Side-chain edits in a minibinder for an Ostreococcus cytochrome b5 heme-binding domain-containing protein

The starting design is a 90-residue helical minibinder that lays its second and third helices against the target, a cytochrome b5 heme-binding domain-containing protein from Ostreococcus. All structures and binding effects described here come from computation, and none has been measured in a laboratory.

Target sequence: MATRDGDGDAATTFTPATLRALVERSNGALCAFACDGVVFDATLGKDFYGVGGPYAALNGRDATRALATMKINVSDADEALGARGLTEEELKTLGEWRAKFESKYPRLGTFERRGEGN

Starting design: MELTEEDEEKIEKRLKKIIEEAEYLREEDEEDAEDVFKFAERLYRRFVKIRKKRKEIDPAEYAFFLEFMFFILEILERVVKRLKKKLRKR

Backbone model:
Amino acid sequence: MATRDGDGDAATTFTPATLRALVERSNGALCAFACDGVVFDATLGKDFYGVGGPYAALNGRDATRALATMKINVSDADEALGARGLTEEELKTLGEWRAKFESKYPRLGTFERRGEGN
Amino acid sequence: MELTEEDEEKIEKRLKKIIEEAEYLREEDEEDAEDVFKFAERLYRRFVKIRKKRKEIDPAEYAFFLEFMFFILEILERVVKRLKKKLRKR
Repeated sequence: MATRDGDGDAATTFTPATLRALVERSNGALCAFACDGVVFDATLGKDFYGVGGPYAALNGRDATRALATMKINVSDADEALGARGLTEEELKTLGEWRAKFESKYPRLGTFERRGEGN
Repeated sequence: MELTEEDEEKIEKRLKKIIEEAEYLREEDEEDAEDVFKFAERLYRRFVKIRKKRKEIDPAEYAFFLEFMFFILEILERVVKRLKKKLRKR
């Protein structure tokens, strides 16, 4: 491996624009979204995140707040807030989602709004 | 004997209960309940579709689907419980 300068570094950092573009270029082949600062390849869960699935709207987005609050849509305003202002119970829910994704889905990289295009 | 049938029945029963409770909360004008109701209904429809064609799905992939359904149900049940508690305090 992996003496590469990309083990969780800037080469694997996504912005809102680059994450959206990655999913759009896949033409439906990739399900990917950010959760709590990490971008996951959730394609194995396409029955949930793919076209027609209950969470299809998460693709290409920062899903942190939607997952924490169990919402099916991702508004730009909520996406910009991320995890700020979540209740303790919502943070617990977010943590459960994050842990499940870590156990089941490959990481594609990290997600930052301020580092790459904000 | 279908090793997954008992799990499928448990998922369906729990999800139907979530939908009924979320519908009640929605009718009582609890704002967060609308999204929970819509999500649970969509999840139920997806579950029914996948279950109907389970024999066309790789067994490991189907097992993963059922595992994830249980995970989501646990979260949804906790959310519904919280919303019911909020409604009672108003």

The binder's second helix runs past the target's Asp47, Phe48, Pro54 and Tyr55 and the loop from Met70 to Ile72. Its third helix also meets Phe48, and follows the target helix that carries Glu96, Trp97, Lys100 and Lys104. Every edit is to the binder, and each trial is compared with the parent sequence, meaning the best design up to that point.

The first trial changes Leu43 to Trp in the second helix, where the leucine rests against the target's Phe48. Computed binding goes down. The tryptophan keeps Phe48 and also reaches Pro54 and Tyr55, but the binder's Met69 loses Phe48, its Phe65 loses Asp47 and its Phe39 loses Pro54. The large ring probably gains its contacts by crowding its neighbours.

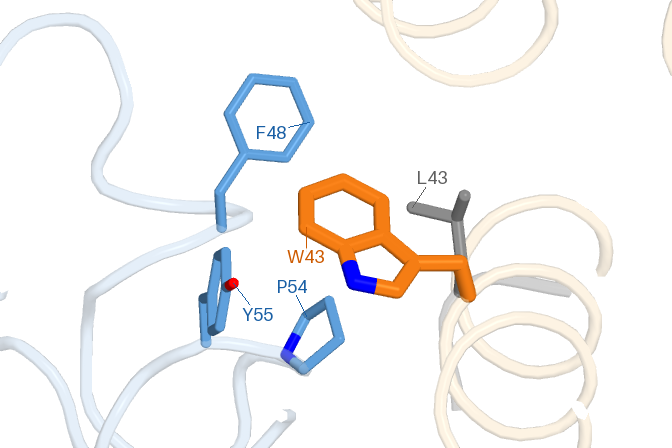
Leu43 to Trp beside Phe48, Pro54 and Tyr55, with the old side chain in gray, the new one in orange and target residues in blue. These views use one predicted model apiece and draw its polar contacts as dashes; some don't hold up in repeat predictions, and the text doesn't count them.

Trial 2 changes Glu67 to Trp in the third helix. The glutamate forms salt bridges with the target's Lys100 and Lys104. The modelled interaction gets much weaker. Tryptophan lies against both lysines but cannot balance their charge, and the binder's Phe68 loses touch with Lys100. Losing the salt bridges is the likely cost.

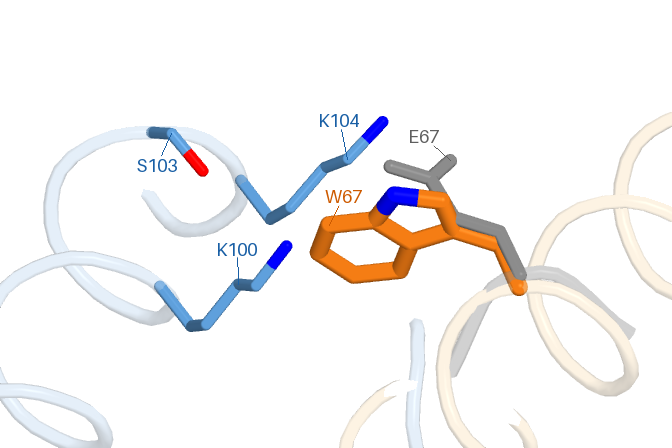
Glu67 to Trp, with the target's Lys100, Ser103 and Lys104.

Trial 3 turns Phe65 to Glu, replacing a third-helix ring that sits against the target's Asp47 and Phe48. Predicted affinity decreases sharply. The glutamate finds no lasting partner, and although new contacts appear elsewhere, the binder's Ile50 parts from Asp47 and its Met69 from Phe48. A carboxylate probably suits neither the nonpolar ring nor the like-charged aspartate.

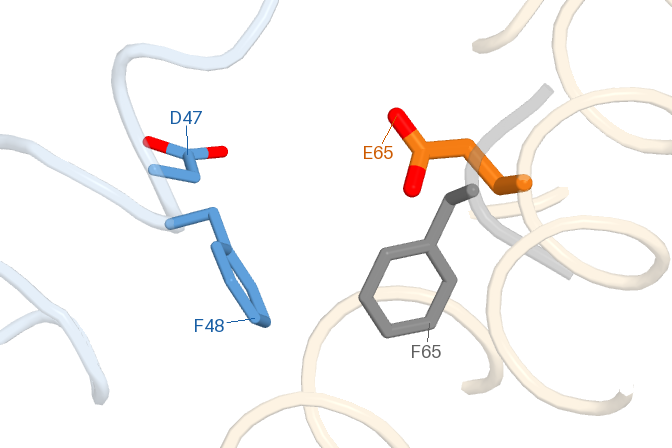
Phe65 to Glu, with the target's Asp47 and Phe48.

Trial 4 combines Phe39 to Tyr with Leu43 to Val, both in the second helix. Phe39 touches the target's Pro54, Tyr55, Met70 and Ile72, while Leu43 touches Phe48. The pair ranks far worse. The binder's placement becomes too uncertain to read contacts from, and this trial alone cannot divide the blame between the added hydroxyl and the shortened side chain.

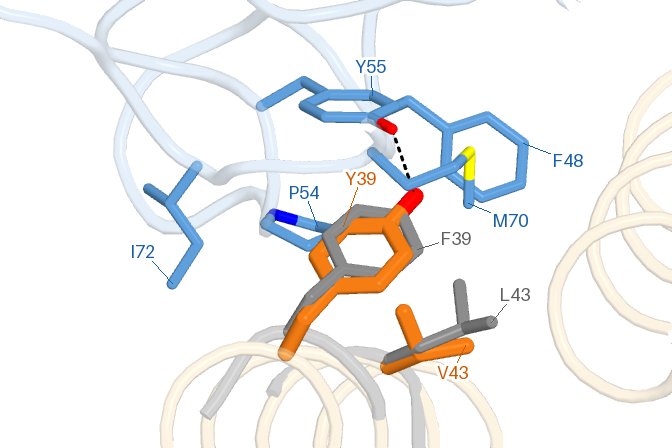
Phe39 to Tyr and Leu43 to Val, with the target's Phe48, Pro54, Tyr55, Met70 and Ile72.

Trial 5 makes two edits, Asp35 to Ala and Phe71 to Ala. Asp35, in the second helix, touches the target's Lys71, and Phe71, in the third, lies across Glu96, Trp97 and Lys100. Computed binding goes down steeply, and again no reliable bound arrangement emerges. Stripping a large ring from Trp97 is a plausible cause, but neither edit is tested alone.

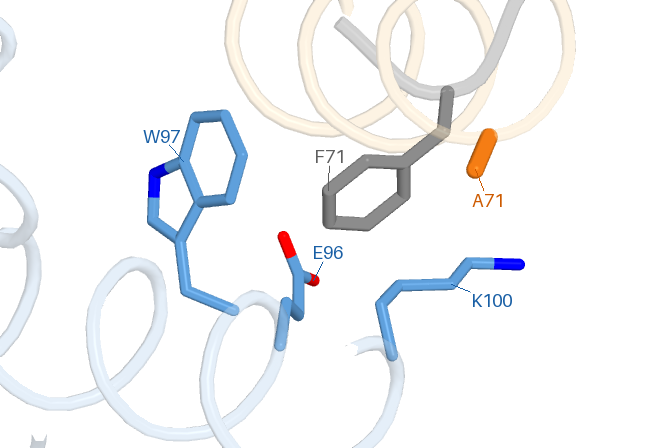
Phe71 to Ala, with the target's Glu96, Trp97 and Lys100.

Trial 6 pairs Lys16 to Ile with Ile72 to Met. Lys16, in the first helix, has no regular contact with the target, whereas the binder's Ile72, in the third, meets the target's Phe48 and Trp97. Predicted affinity increases, and both edits enter the parent sequence. Met72 touches the same rings, and Ile16 stays off the interface. Flexible methionine may fit the rings more comfortably, or Ile16 may help the binder's fold; the two effects cannot be separated.

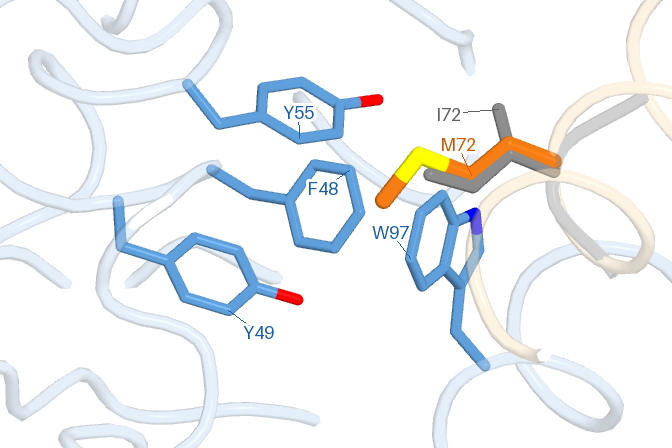
The binder's Ile72 to Met, with the target's Phe48, Tyr49, Tyr55 and Trp97.

Trial 7 shortens Glu67 to Asp. In the parent sequence, the glutamate lies along the target's Lys100 and forms salt bridges with it and Lys104. The modelled interaction gets stronger, so Asp67 is carried forward. Both salt bridges remain, although the side chain no longer nestles against Lys100. Set beside the tryptophan trial, this suggests that charge matters more than bulk here, and the shorter acid may hold that charge in place with less freedom to move.

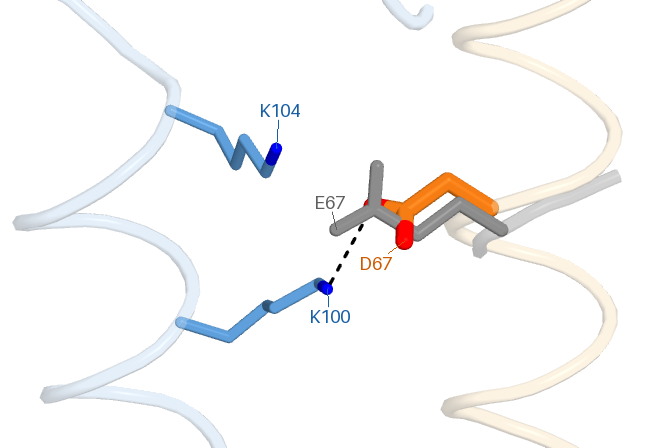
Glu67 to Asp, with the target's Lys100 and Lys104.

Trial 8 changes Phe68 to Tyr. This third-helix ring sits among the target's Phe48, Lys100, Phe101, Lys104 and Tyr105. The edit is predicted to impair binding severely. Tyrosine keeps Phe48 and Lys100 and makes a hydrogen bond to Tyr49, but it loses Phe101, Lys104 and Tyr105. Accommodating the hydroxyl seems to shift the ring away from that side of the site, at a cost the new bond does not repay.

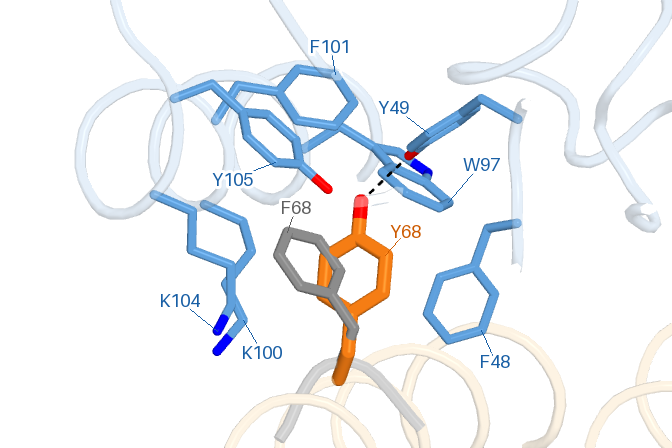
Phe68 to Tyr, with target residues including Phe48, Tyr49, Phe101, Lys104 and Tyr105.

Trial 9 takes Arg42 to Trp in the second helix, where the arginine touches the target's Pro54. The design ranks far worse. Tryptophan spreads over Asp47, Phe48, Gly53 and Pro54 and forms a hydrogen bond to the backbone of Gly52. Meanwhile the binder's Arg46 loses its hydrogen bond to the Asp47 backbone, its Ile50 leaves Asp47, and its Phe39 leaves the target's Ile72. As at position 43, extra bulk appears to disturb the surrounding contacts.

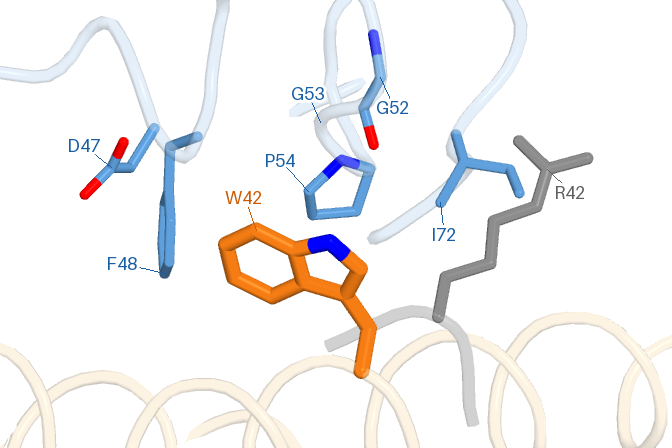
Arg42 to Trp, with the target's Asp47, Phe48, Gly52, Gly53, Pro54 and Ile72.

One helical turn along, trial 10 changes Arg46 to Val. The arginine lies against the target's Asp47 and Pro54 and donates a hydrogen bond to the Asp47 backbone. Computed binding goes down. Valine keeps only Pro54, and its side chain has neither the reach nor a donor group for that bond, which probably accounts for the drop.

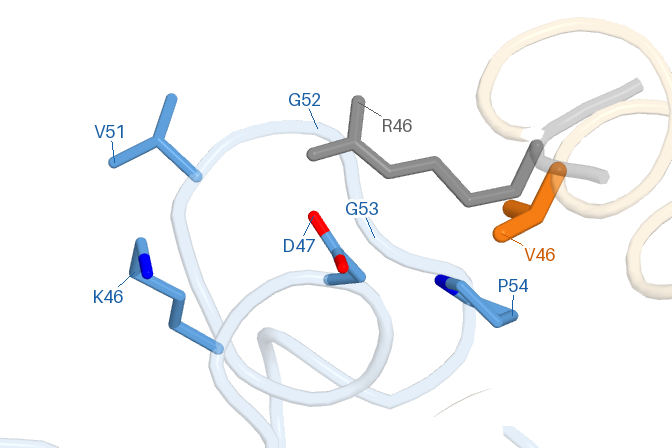
The binder's Arg46 to Val, with target residues including Asp47 and Pro54.

Trial 11 joins Glu61 to Asp with Phe68 to Leu, both in the third helix. Glu61 forms a salt bridge with the target's Lys46 and sits near the like-charged Asp47, while Phe68 touches Phe48, Lys100, Phe101, Lys104 and Tyr105. The modelled interaction gets much weaker. Asp61 has no consistent partner, and Leu68 holds only Phe48 and Lys100, giving up the same residues that tyrosine does. Either edit, or both, could be responsible.

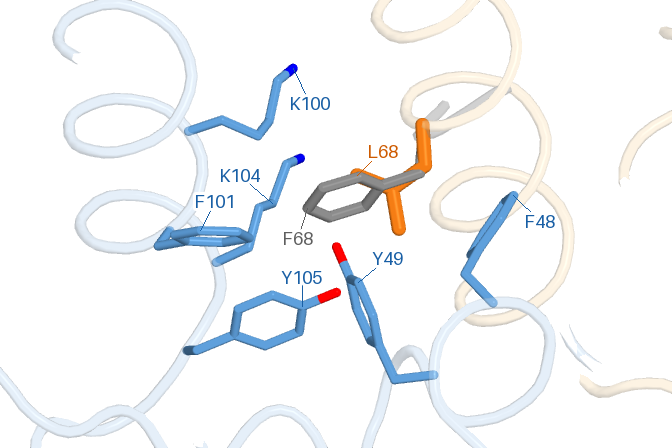
Phe68 to Leu, with target residues including Phe48, Lys100, Phe101, Lys104 and Tyr105.

Trial 12 changes Phe68 to Asp, putting a small acid where the ring meets those same aromatic residues and lysines of the target. Predicted affinity is essentially unchanged, and the parent sequence keeps Phe68. Aspartate still touches Phe48, forms a salt bridge with Lys104 and makes a hydrogen bond to Tyr105, while the backbone of the binder's Phe64 gains a hydrogen bond to Lys104. These polar links apparently make up for the ring. Across the variants here, staying engaged with Lys104 and Tyr105 may matter more than being aromatic.

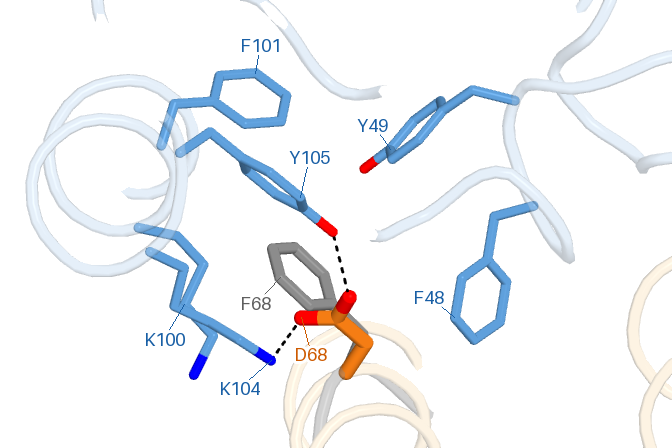
Phe68 to Asp, with target residues including Phe48, Lys104 and Tyr105.

Trial 13 changes Leu76 to Met, at a third-helix position that touches the target's Met70. The design ranks about level with the parent sequence, and the edit is not kept. The new methionine only grazes Met70, which suggests that a snug fit at this edge contributes little.

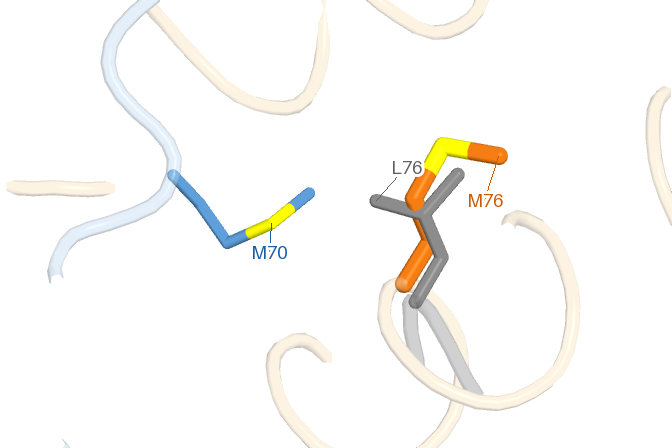
Leu76 to Met, with the target's Met70.

Trial 14 makes Phe39 to Tyr on its own, altering the ring that sits among the target's Pro54, Tyr55, Met70 and Ile72. Computed binding goes down sharply, so this half of trial 4 is enough for a large loss. Tyrosine keeps all of these partners except Pro54, and the binder's Met72 picks up Tyr55. Such modest shifts do not explain the result, though a hydroxyl may be costly to bury in this largely nonpolar patch.

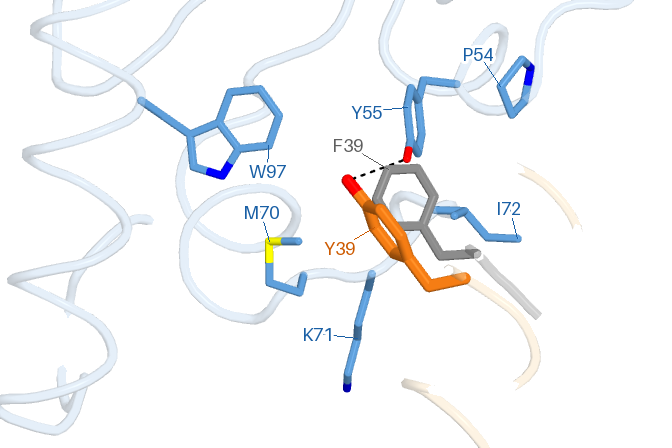
Phe39 to Tyr, with target residues including Pro54, Tyr55, Met70 and Ile72.

Trial 15 changes Arg42 to Ala, trimming the long side chain that touches the target's Pro54. The edit is predicted to improve binding and joins the parent sequence. Alanine still meets Pro54, the binder's Phe39 trades Pro54 for Trp97, and its Met72 gains Tyr55. A small residue may let the helix settle more closely onto the target, which would also fit the result with tryptophan at this position.

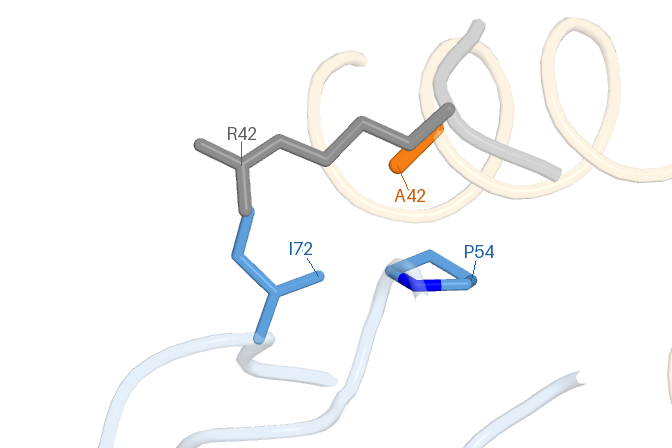
Arg42 to Ala, with the target's Pro54 and Ile72.

Trial 16 changes Glu23 to Val in the first helix, where the glutamate makes no lasting contact with the target. Computed binding holds roughly steady, and Glu23 stays. Valine does not engage the target either, so there is probably little at the interface for it to alter.

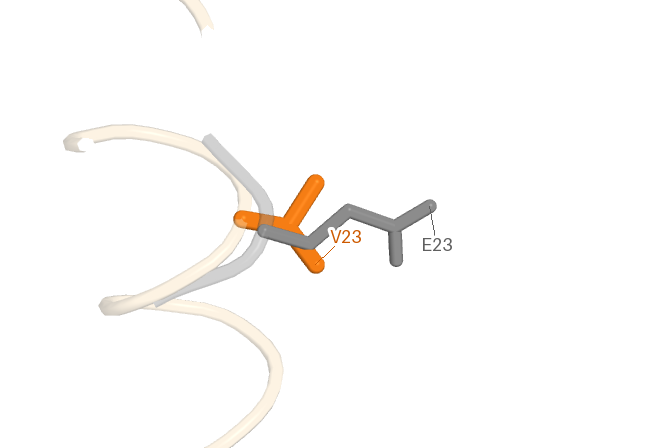
Glu23 to Val, with no target residue near enough to be drawn.

Trial 17 combines Met69 to Ser with Arg82 to Lys in the third helix. Met69 rests against the target's Phe48, and Arg82 against Glu89. Predicted affinity decreases, and neither edit is kept. Lysine still reaches Glu89, while serine only brushes Phe48. Thinner nonpolar cover on Phe48 is a reasonable explanation, but the lysine's share is unknown.

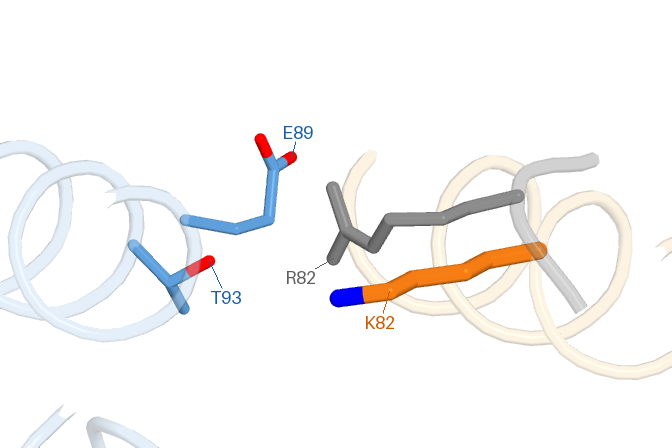
Arg82 to Lys, with the target's Glu89 and Thr93.

The best design overall comes from trial 15 and carries Lys16 to Ile, Arg42 to Ala, Glu67 to Asp and Ile72 to Met. It ranks far better than the starting design, and its interface is predicted with confidence.

Final design: MELTEEDEEKIEKRLIKIIEEAEYLREEDEEDAEDVFKFAEALYRRFVKIRKKRKEIDPAEYAFFLDFMFFMLEILERVVKRLKKKLRKR

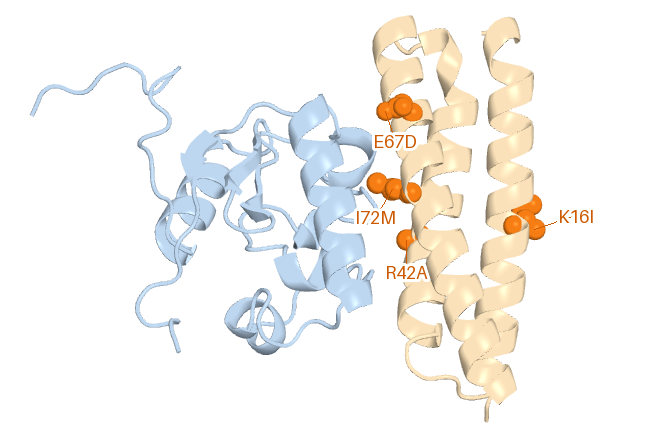
The whole final complex, with the target in pale blue, the binder in pale orange and the side chains that differ from the start as orange spheres.

For this target, the predictions favor a nonpolar core around its Phe48, Tyr55 and Trp97. The binder supplies that core with Phe39, Leu43, Phe65, Phe68, Met69, Phe71, Met72 and Ile75. Single edits give the clearest support to phenylalanine at 39 and 65 and to leucine over tryptophan at 43. The evidence for Met69, Phe71 and Met72 comes only from paired edits, and Ile75 is untested. Position 68 appears to need a side chain that engages the target's Lys104 and Tyr105, which phenylalanine and aspartate do by different chemistry.

Around the core, the predictions favor a short acid at binder position 67 for the target's Lys100 and Lys104, arginine at 46 to reach the Asp47 backbone, and a small residue at 42 against Pro54. Positions 23 and 76 tolerate the edits tried. The predictions argue against tryptophan at 42, 43 or 67, tyrosine at 39 or 68, and an acid at 65. An added contact or hydrogen bond is worth judging by what it displaces, since several edits that gain one still lower computed binding.